# Reading a minibinder's interface with a FABP family protein

The binder covers a stretch of β-strands and neighbouring loops on a FABP family protein from the Terrabacteria group. This surface mixes arginines and acidic residues with glycines, a tryptophan and an isoleucine, and the 65-residue minibinder lays two helices across it.

Target sequence: MVARPATPSRSATPRTLGAVDDVVPHPDLGRLAELLGDWEGEGRGQWGGGDIFGYREWLRFAHNGKPFVSYTQRTAASDDGRPLHGESGYWRAGADGSVELVLAHGIGVAEIEIGGWDGNTLRLRTESLRTSPTAKPVTALERDFELDGDTLRYTLRMSTTSEAPRWHLSGELHRAR

Starting binder: HNEFTLEELQEMYDMFDKMMRAMERMLIGKDLSEEAMKALVEMINEVQDFMFMLEKMIKEAEKEQ

The two are predicted to dock like this:
């Protein structure tokens, strides 16, 4: 038996599939539903003790009524606008209010992070991570998000060997109009 | 010798976590020299190492009841 919608307009455009007018966010999303839409802002980062760089950032979260949101992220260098790394995937509602990230990064990382909310802070840590043969040797990621109305801040810390996680990126974004 | 209670360890962790958030915000949009930014990142990483140690102490205190 195949559960298939029988509506005559099931062929919405692919870019907006999760934004059907009469689809409401799944109740299990909880605070993840507050992320829905577009965000833009700025961040700073560092690779392996190198120079600290600045970037512009755009996020998009969408849904189709299931207990997960699709997520795309792109960045561009602040100095000359060149594209930088990006990531995309899904933020899923897990058991008992937990959150699961299932992400792929353009730099050759595929990973799952698990975590949950503590007030306005969402803390996520590597559950499983793999790298392609030519990727940098990332071993673990930690993400802390602070969601406060129309402001989203985050810090990402990264491990590459047996070293404890080190600061990699911090950003502040605001809901785009 | 653990001279701090679990509650005291948790309060210390929360205090340093707030300090970490504040330092990380200072990096974004600030007009700091490259030297100042690198020094700030070094402080962030040192506080992170200390918070990692506090986390271990908290876990030990929870096990000993």
């Amino acid at each position: 038996m195949v559960a298939r919608p029988a509506t005559p307009s099931r062929s919405a455009t692919p870019r907006t599939l999760g934004a059907v007018d009469d689809v409401v966010p799944h109740p299990d999303l909880g605070r993840l539903a507050e992320l829905l839409g577009d965000w833009e802002g700025e961040g700073r980062g560092q690779w392996g003790g190198g120079d600290i760089f600045g970037y512009r950032e755009w996020l998009r979260f969408a849904h189709n009524g299931k207990p997960f949101v699709s997520y795309t992220q792109r960045t561009a260098a602040s100095d000359d606008g060149r594209p930088l790394h990006g990531e995309s995937g899904y933020w899923r509602a897990g058991a008992d209010g937990s959150v699961e990230l299932v992400l792929a990064h353009g730099i050759g990382v595929a990973e799952i992070e698990i975590g949950g909310w503590d007030g306005n802070t969402l803390r996520l840590r590597t559950e499983s991570l793999r790298t392609s043969p030519t990727a940098k040797p990332v071993t673990a990621l930690e993400r802390d998000f602070e969601l406060d109305g129309d402001t989203l801040r985050y810090t990402l810390r990264m491990s590459t060997t047996s070293e404890a996680p080190r600061w990699h990126l911090s950003g502040e974004l605001h809901r785009a109009r | 010798h653990n001279e701090f209670t679990l509650e005291e360890l948790q309060e210390m962790y929360d205090m340093f976590d707030k300090m970490m958030r504040a330092m990380e915000r200072m990096l974004i949009g600030k007009d700091l020299s490259e030297e100042a930014m690198k020094a700030l990142v070094e402080m962030i990483n040192e506080v992170q190492d200390f918070m990692f140690m506090l986390e271990k102490m908290i876990k030990e205190a929870e096990k000993e009841q």

All structures and binding outcomes here come from computation, not measurement. Each mutant is made from, and compared with, the working design, meaning the best so far. Substitutions carry forward only where stated. Target residues are always identified as such; all others are the binder's.

## 1. I28A and E34S

I28, in helix 1, rests against target S170, G171 and E172; E34, in helix 2, lies near the like-charged target D51. Is binding preserved, improved, or reduced following I28A and E34S?

Prediction: Reduced. A28 only grazes target R44, and S34 has no lasting contact. Lost packing at position 28 probably outweighs any relief from repulsion.

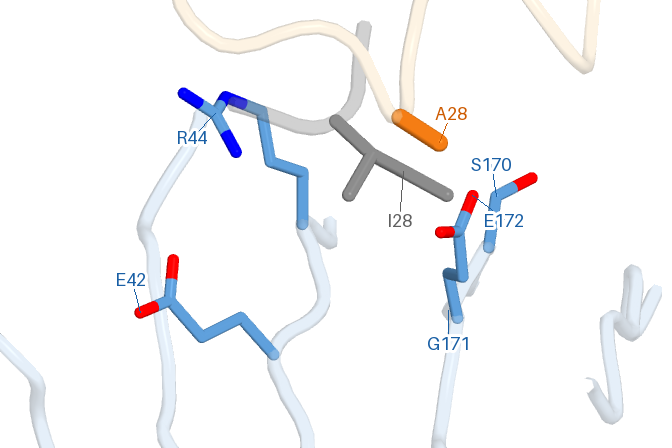
I28A near target S170, G171 and E172, with the old side chain gray, the new one orange and target residues blue. The close-ups each come from a single predicted structure, whose polar contacts are dashed; the discussion ignores those that don't recur across predictions.

## 2. D17S and M37W

D17, in helix 1, forms a salt bridge with target R123; M37, in helix 2, touches target I52. Are D17S and M37W likely to hurt the interaction?

Prediction: Yes, probably severely. No reliable binding arrangement emerges. Tryptophan may be too bulky here, and losing the bridge may add to the cost.

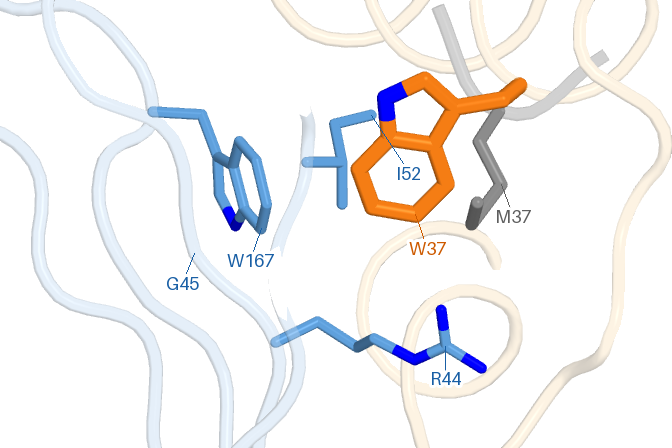
M37W, overlaid on the earlier pose, near target R44, I52 and W167.

## 3. L27Y and V41W

L27, in helix 1, and V41, in helix 2, both contact target W167. L27 also makes a backbone hydrogen bond to target R44, while V41 touches target I52. Is binding gained or reduced with L27Y and V41W?

Prediction: Greatly reduced. The binder cannot be placed with confidence. Two large aromatics may overcrowd the space around the target's tryptophan.

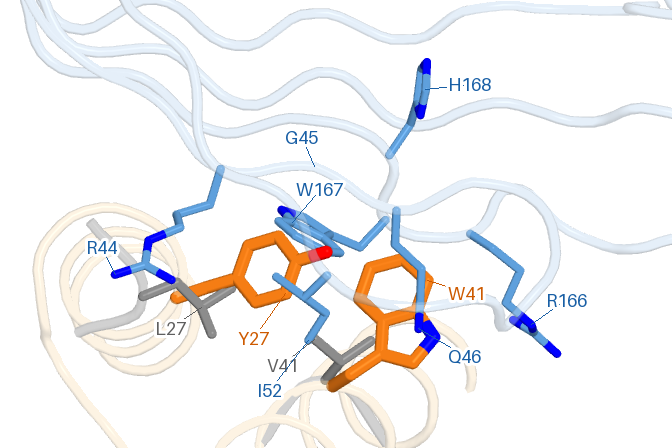
L27Y and V41W, overlaid on the earlier pose, near target R44, I52 and W167.

## 4. F16Y and M20K

Neither F16 nor M20, both in helix 1, contacts the target consistently. With F16Y and M20K, is binding tightened or loosened?

Prediction: Tightened, by the look of it. K20 forms a salt bridge with target D144, despite nearby target R157, while Y16 stays uninvolved. Elsewhere, I28 reaches target E42, and E34 hydrogen-bonds to the backbone of target I52. The new charge pair is a plausible cause, though neither substitution is tested alone. Both enter the working design.

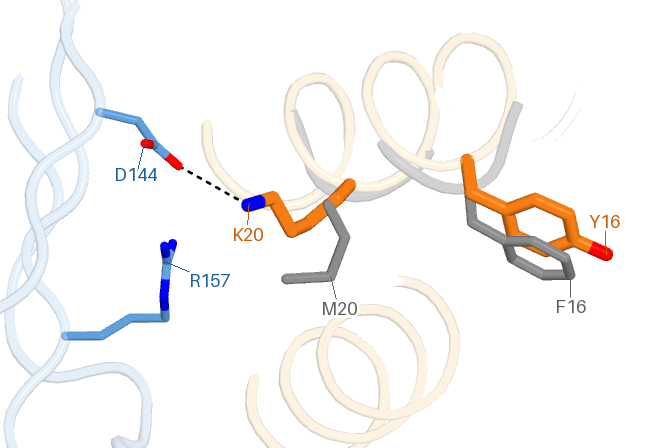
M20K and F16Y, with target D144 and R157.

## 5. D17S and M37F

D17 pairs with target R123, and M37 now lies against target R44 and I52. Is binding preserved, improved, or reduced following D17S and M37F?

Prediction: Reduced. F37 adds contact with target W167, but S17 has no partner, and the bridge from K20 to target D144 disappears, as do hydrogen bonds from E24 and L27. Extra packing apparently cannot repay these polar losses.

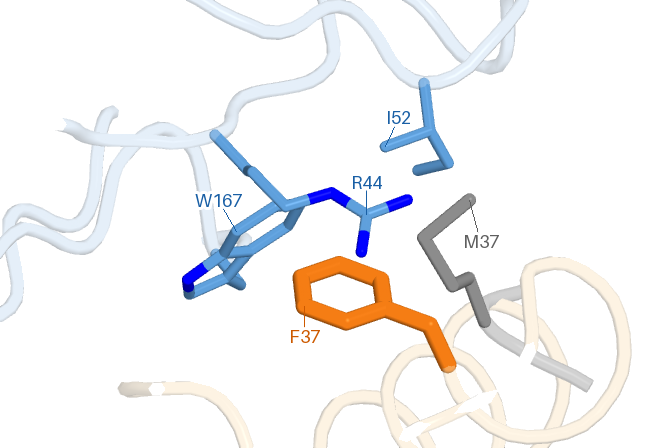
M37F beside target R44, I52 and W167.

## 6. Y13D and N45W

Y13, in helix 1, brushes target R123. N45, in helix 2, rests on target R166 and hydrogen-bonds to the backbone of target W167. Would Y13D and N45W hurt the interaction?

Prediction: Yes, probably badly. The modelled complex becomes uncertain. Losing the small amide that bonds to the target's backbone could explain this, but Y13D may also contribute.

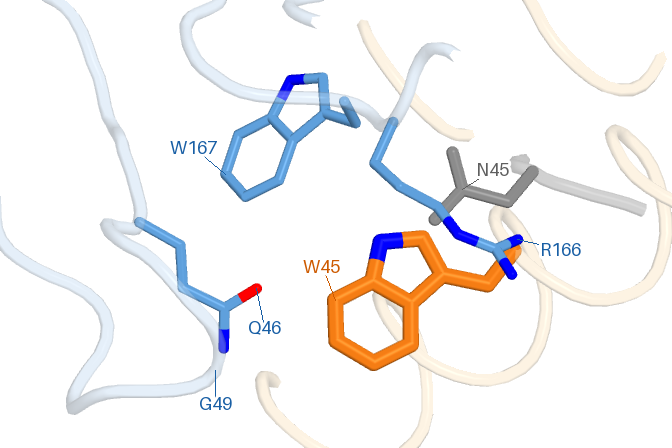
N45W near target R166 and W167.

## 7. E24D and V41K

E24, in helix 1, touches and hydrogen-bonds to target T155; V41 contacts target W167. Is binding gained or reduced with E24D and V41K?

Prediction: Sharply reduced. No dependable placement is found. Aspartate may be too short for the hydrogen bond, and lysine brings length and charge to a nonpolar contact.

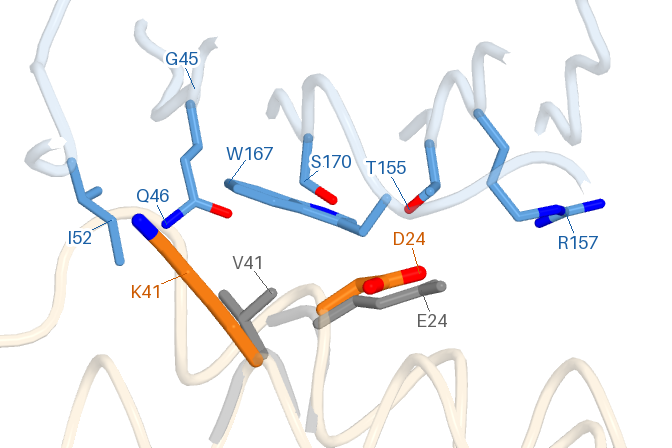
E24D and V41K, overlaid on the earlier pose, near target T155, R157 and W167.

## 8. K20Q and R21M

In helix 1, K20 and R21 bridge to target D144 and E146 respectively, each also near a target arginine. With K20Q and R21M, is binding tightened or loosened?

Prediction: Loosened, it seems. Q20 touches and hydrogen-bonds to target R157, and M21 rests on target D144. These neutral contacts appear to be worth less than the two salt bridges they replace.

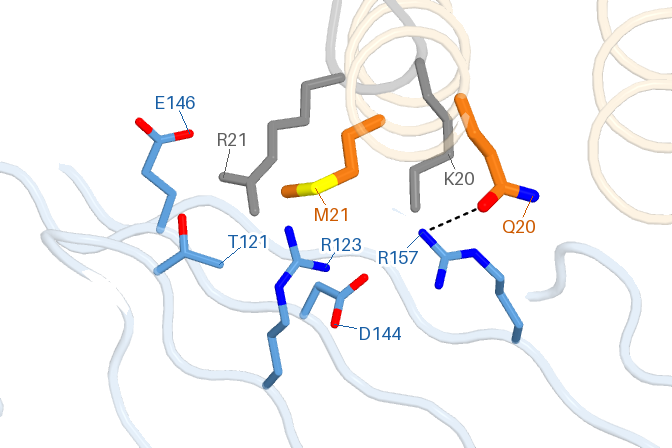
K20Q and R21M among target D144, E146 and R157.

## 9. E3P and I28L

E3, in the opening loop, has no regular target partner; I28 covers target E42, S170 and G171. Is binding preserved, improved, or reduced following E3P and I28L?

Prediction: Reduced. P3 remains off the interface, L28 trades target E42 for target G43, and I44 in helix 2 loses contact with target W167. These small shifts do not clearly explain the result.

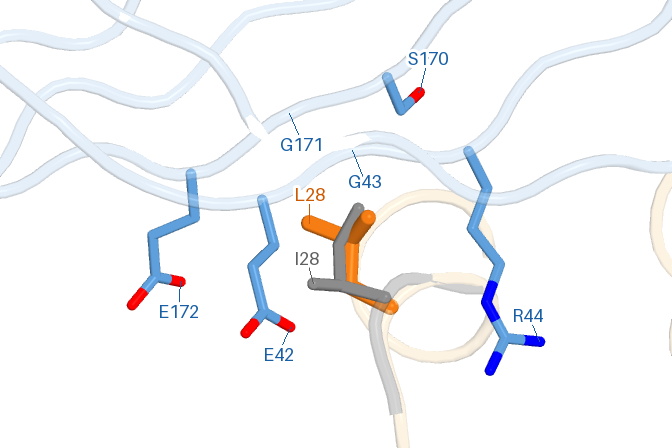
I28L beside target E42, G43, S170 and G171.

## 10. R21N and K30N

R21 pairs with target E146, while K30, in the loop between the helices, skims target R44. Are R21N and K30N likely to harm the interaction?

Prediction: Yes, they likely harm it. N30 still skims the same arginine, but N21 makes no stable contact. The lost salt bridge is the likeliest reason, since asparagine is short and uncharged.

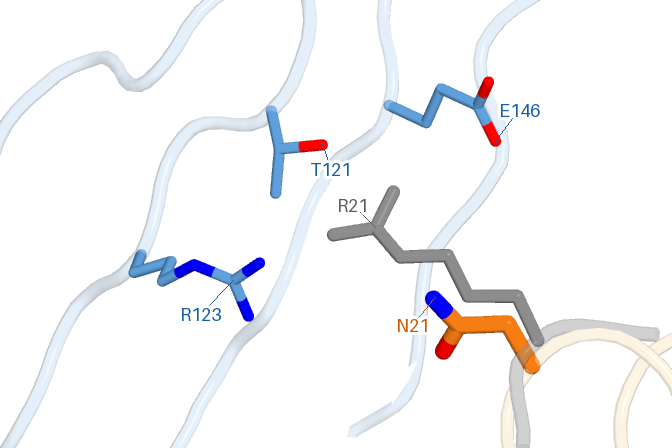
R21N near target T121, R123 and E146.

## 11. D17S and V41I

D17 bridges to target R123, and V41 sits against target W167. Is binding gained or reduced with D17S and V41I?

Prediction: Reduced. I41 additionally reaches target Q46 and I52, but S17 hardly meets target R123, and K20 loses its bridge. All three mutants containing D17S fare worse, which suggests, without isolating it, that the acid matters.

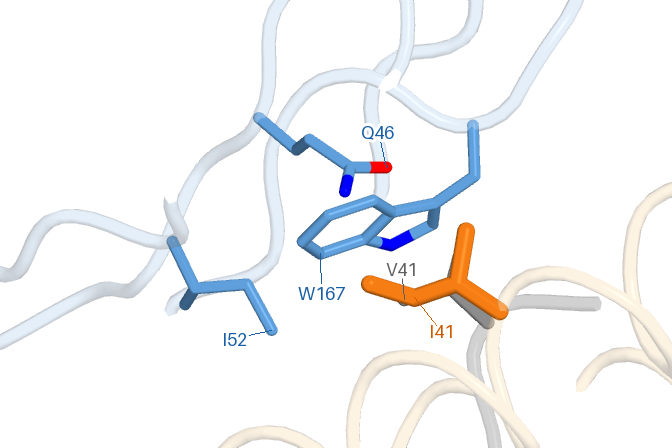
V41I beside target Q46, I52 and W167.

## 12. L27Y and V41L

L27 and V41 both meet target W167, and L27 has its backbone hydrogen bond to target R44. With L27Y and V41L, is binding tightened or loosened?

Prediction: Much loosened, by the look of it. The binder finds no convincing position. L27Y fares badly alongside either tryptophan or leucine at 41, so tyrosine is suspect, though both mutants also enlarge the valine.

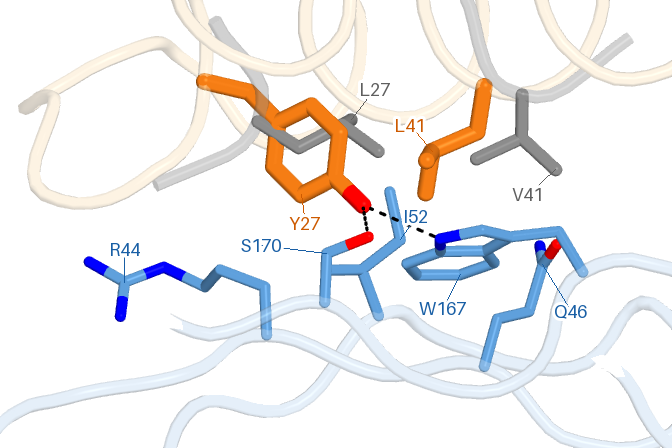
L27Y and V41L near target R44, I52 and W167.

## 13. Y13D and N45E

Y13 lightly touches target R123; N45 engages target R166 and the backbone of target W167. Is binding preserved, improved, or reduced following Y13D and N45E?

Prediction: Greatly reduced. Although both acids replace residues near target arginines, no trustworthy arrangement results. As in mutant 6, either losing N45 or introducing D13 could be responsible.

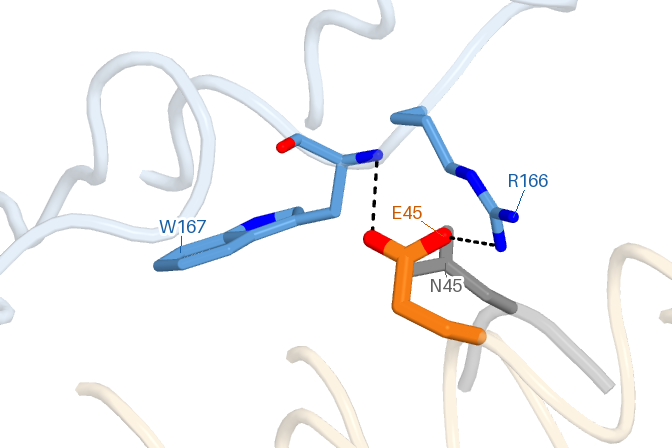
N45E beside target R166 and W167.

## 14. R25Q and L27G

R25, in helix 1, leans on the like-charged target R153; L27 contacts target W167 and R44. Would R25Q and L27G hurt the interaction?

Prediction: Yes, they probably would. Q25 keeps its packing and hydrogen-bonds to the backbone of target Y154. G27 retains the backbone bond to target R44, but neither it nor I44 touches target W167, and K20 loses its bridge. Uncovering the tryptophan plausibly costs more than glutamine gains.

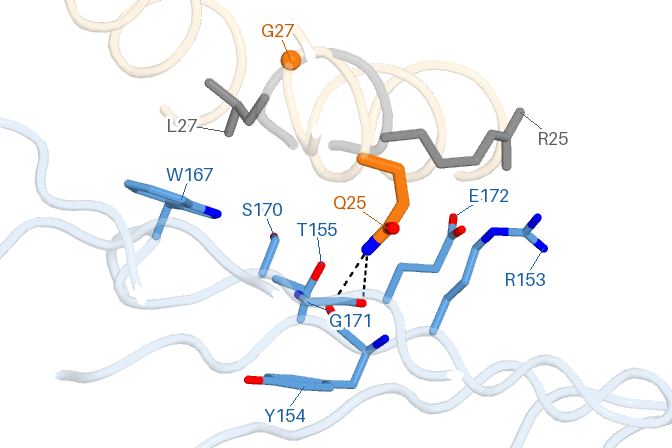
R25Q and L27G near target R153, Y154 and W167.

## 15. I28L and E34Q

I28 covers target E42, S170 and G171. E34 presses against the like-charged target D51 and hydrogen-bonds to the backbone of target I52. Is binding gained or reduced with I28L and E34Q?

Prediction: Gained. L28 spreads over target G43, R44, S170, G171 and E172. Q34 keeps the hydrogen bond and lies against target D51 and I52. Since I28L fares worse when paired with E3P, removing repulsion at 34 while preserving contact may be important, though neither effect is isolated. Both I28L and E34Q enter the working design.

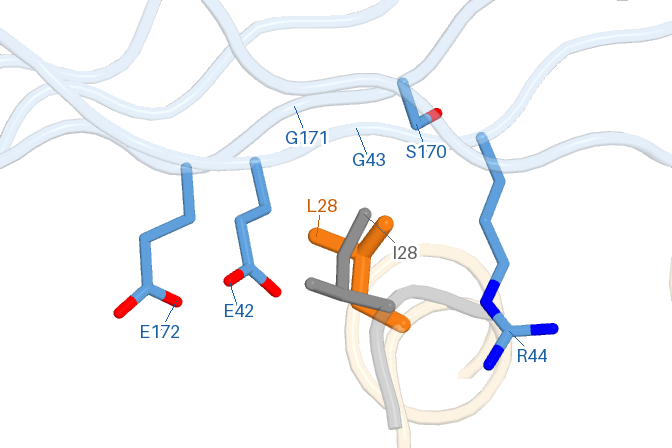
I28L among target G43, R44, S170, G171 and E172.

## 16. H1S and D49A

H1, at the chain's start, has no persistent contact; D49, in helix 2, bridges to target R166. With H1S and D49A, is binding tightened or loosened?

Prediction: Seemingly neither. Neither new residue engages the target, so this salt bridge appears dispensable. The working design stays as it is.

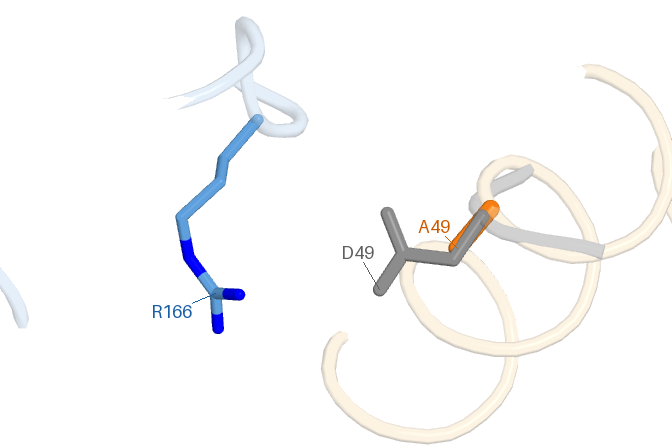
D49A near target R166.

## 17. M37A and D49S

M37 rests on target R44 and I52, and D49 pairs with target R166. Is binding preserved, improved, or reduced following M37A and D49S?

Prediction: Roughly preserved. S49 loses the bridge, A37 still touches target I52, and K38 gains packing against target D51. A long side chain at 37 seems unnecessary. Neither substitution is kept.

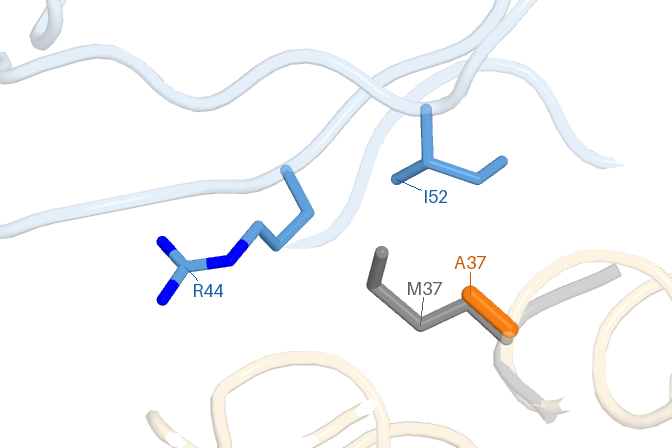
M37A beside target R44 and I52.

## What this target wants

The best design overall is mutant 15, carrying F16Y, M20K, I28L and E34Q. It is predicted to bind far better than the starting binder, with a confidently modelled interface.

Final binder: HNEFTLEELQEMYDMYDKMKRAMERMLLGKDLSQEAMKALVEMINEVQDFMFMLEKMIKEAEKEQ

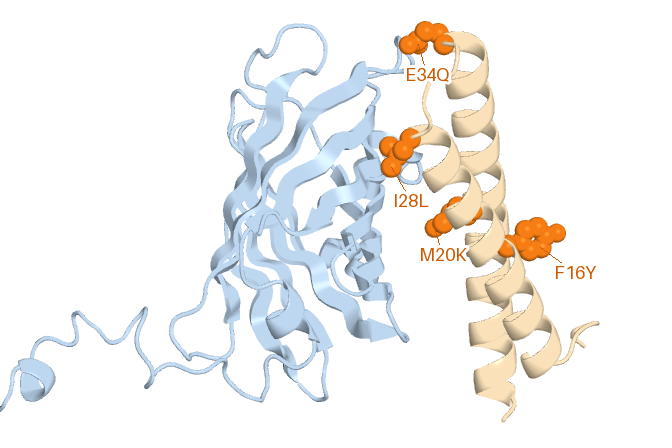
The final complex, with the target pale blue, the binder pale orange and the side chains from F16Y, M20K, I28L and E34Q as orange spheres.

Because substitutions come in pairs, preferences at single positions are inferences. The predictions favor moderately sized aliphatic side chains at the centre: L27, V41 and I44 around target W167, and L28 across the strands at target G43 and G171.

Along helix 1, they favor matched charges, with D17, K20 and R21 facing target R123, D144 and E146. They also favor keeping hydrogen bonds from E24 to target T155, and from the neutral amides Q34 and N45 to the target's backbone. Positions 37 and 49 tolerate small residues.

The predictions argue against aromatics at 27 or 37, enlarging V41, stripping the side chain from 27 or 28, shortening E24, neutralizing the helix 1 salt bridges, or replacing N45 together with Y13D.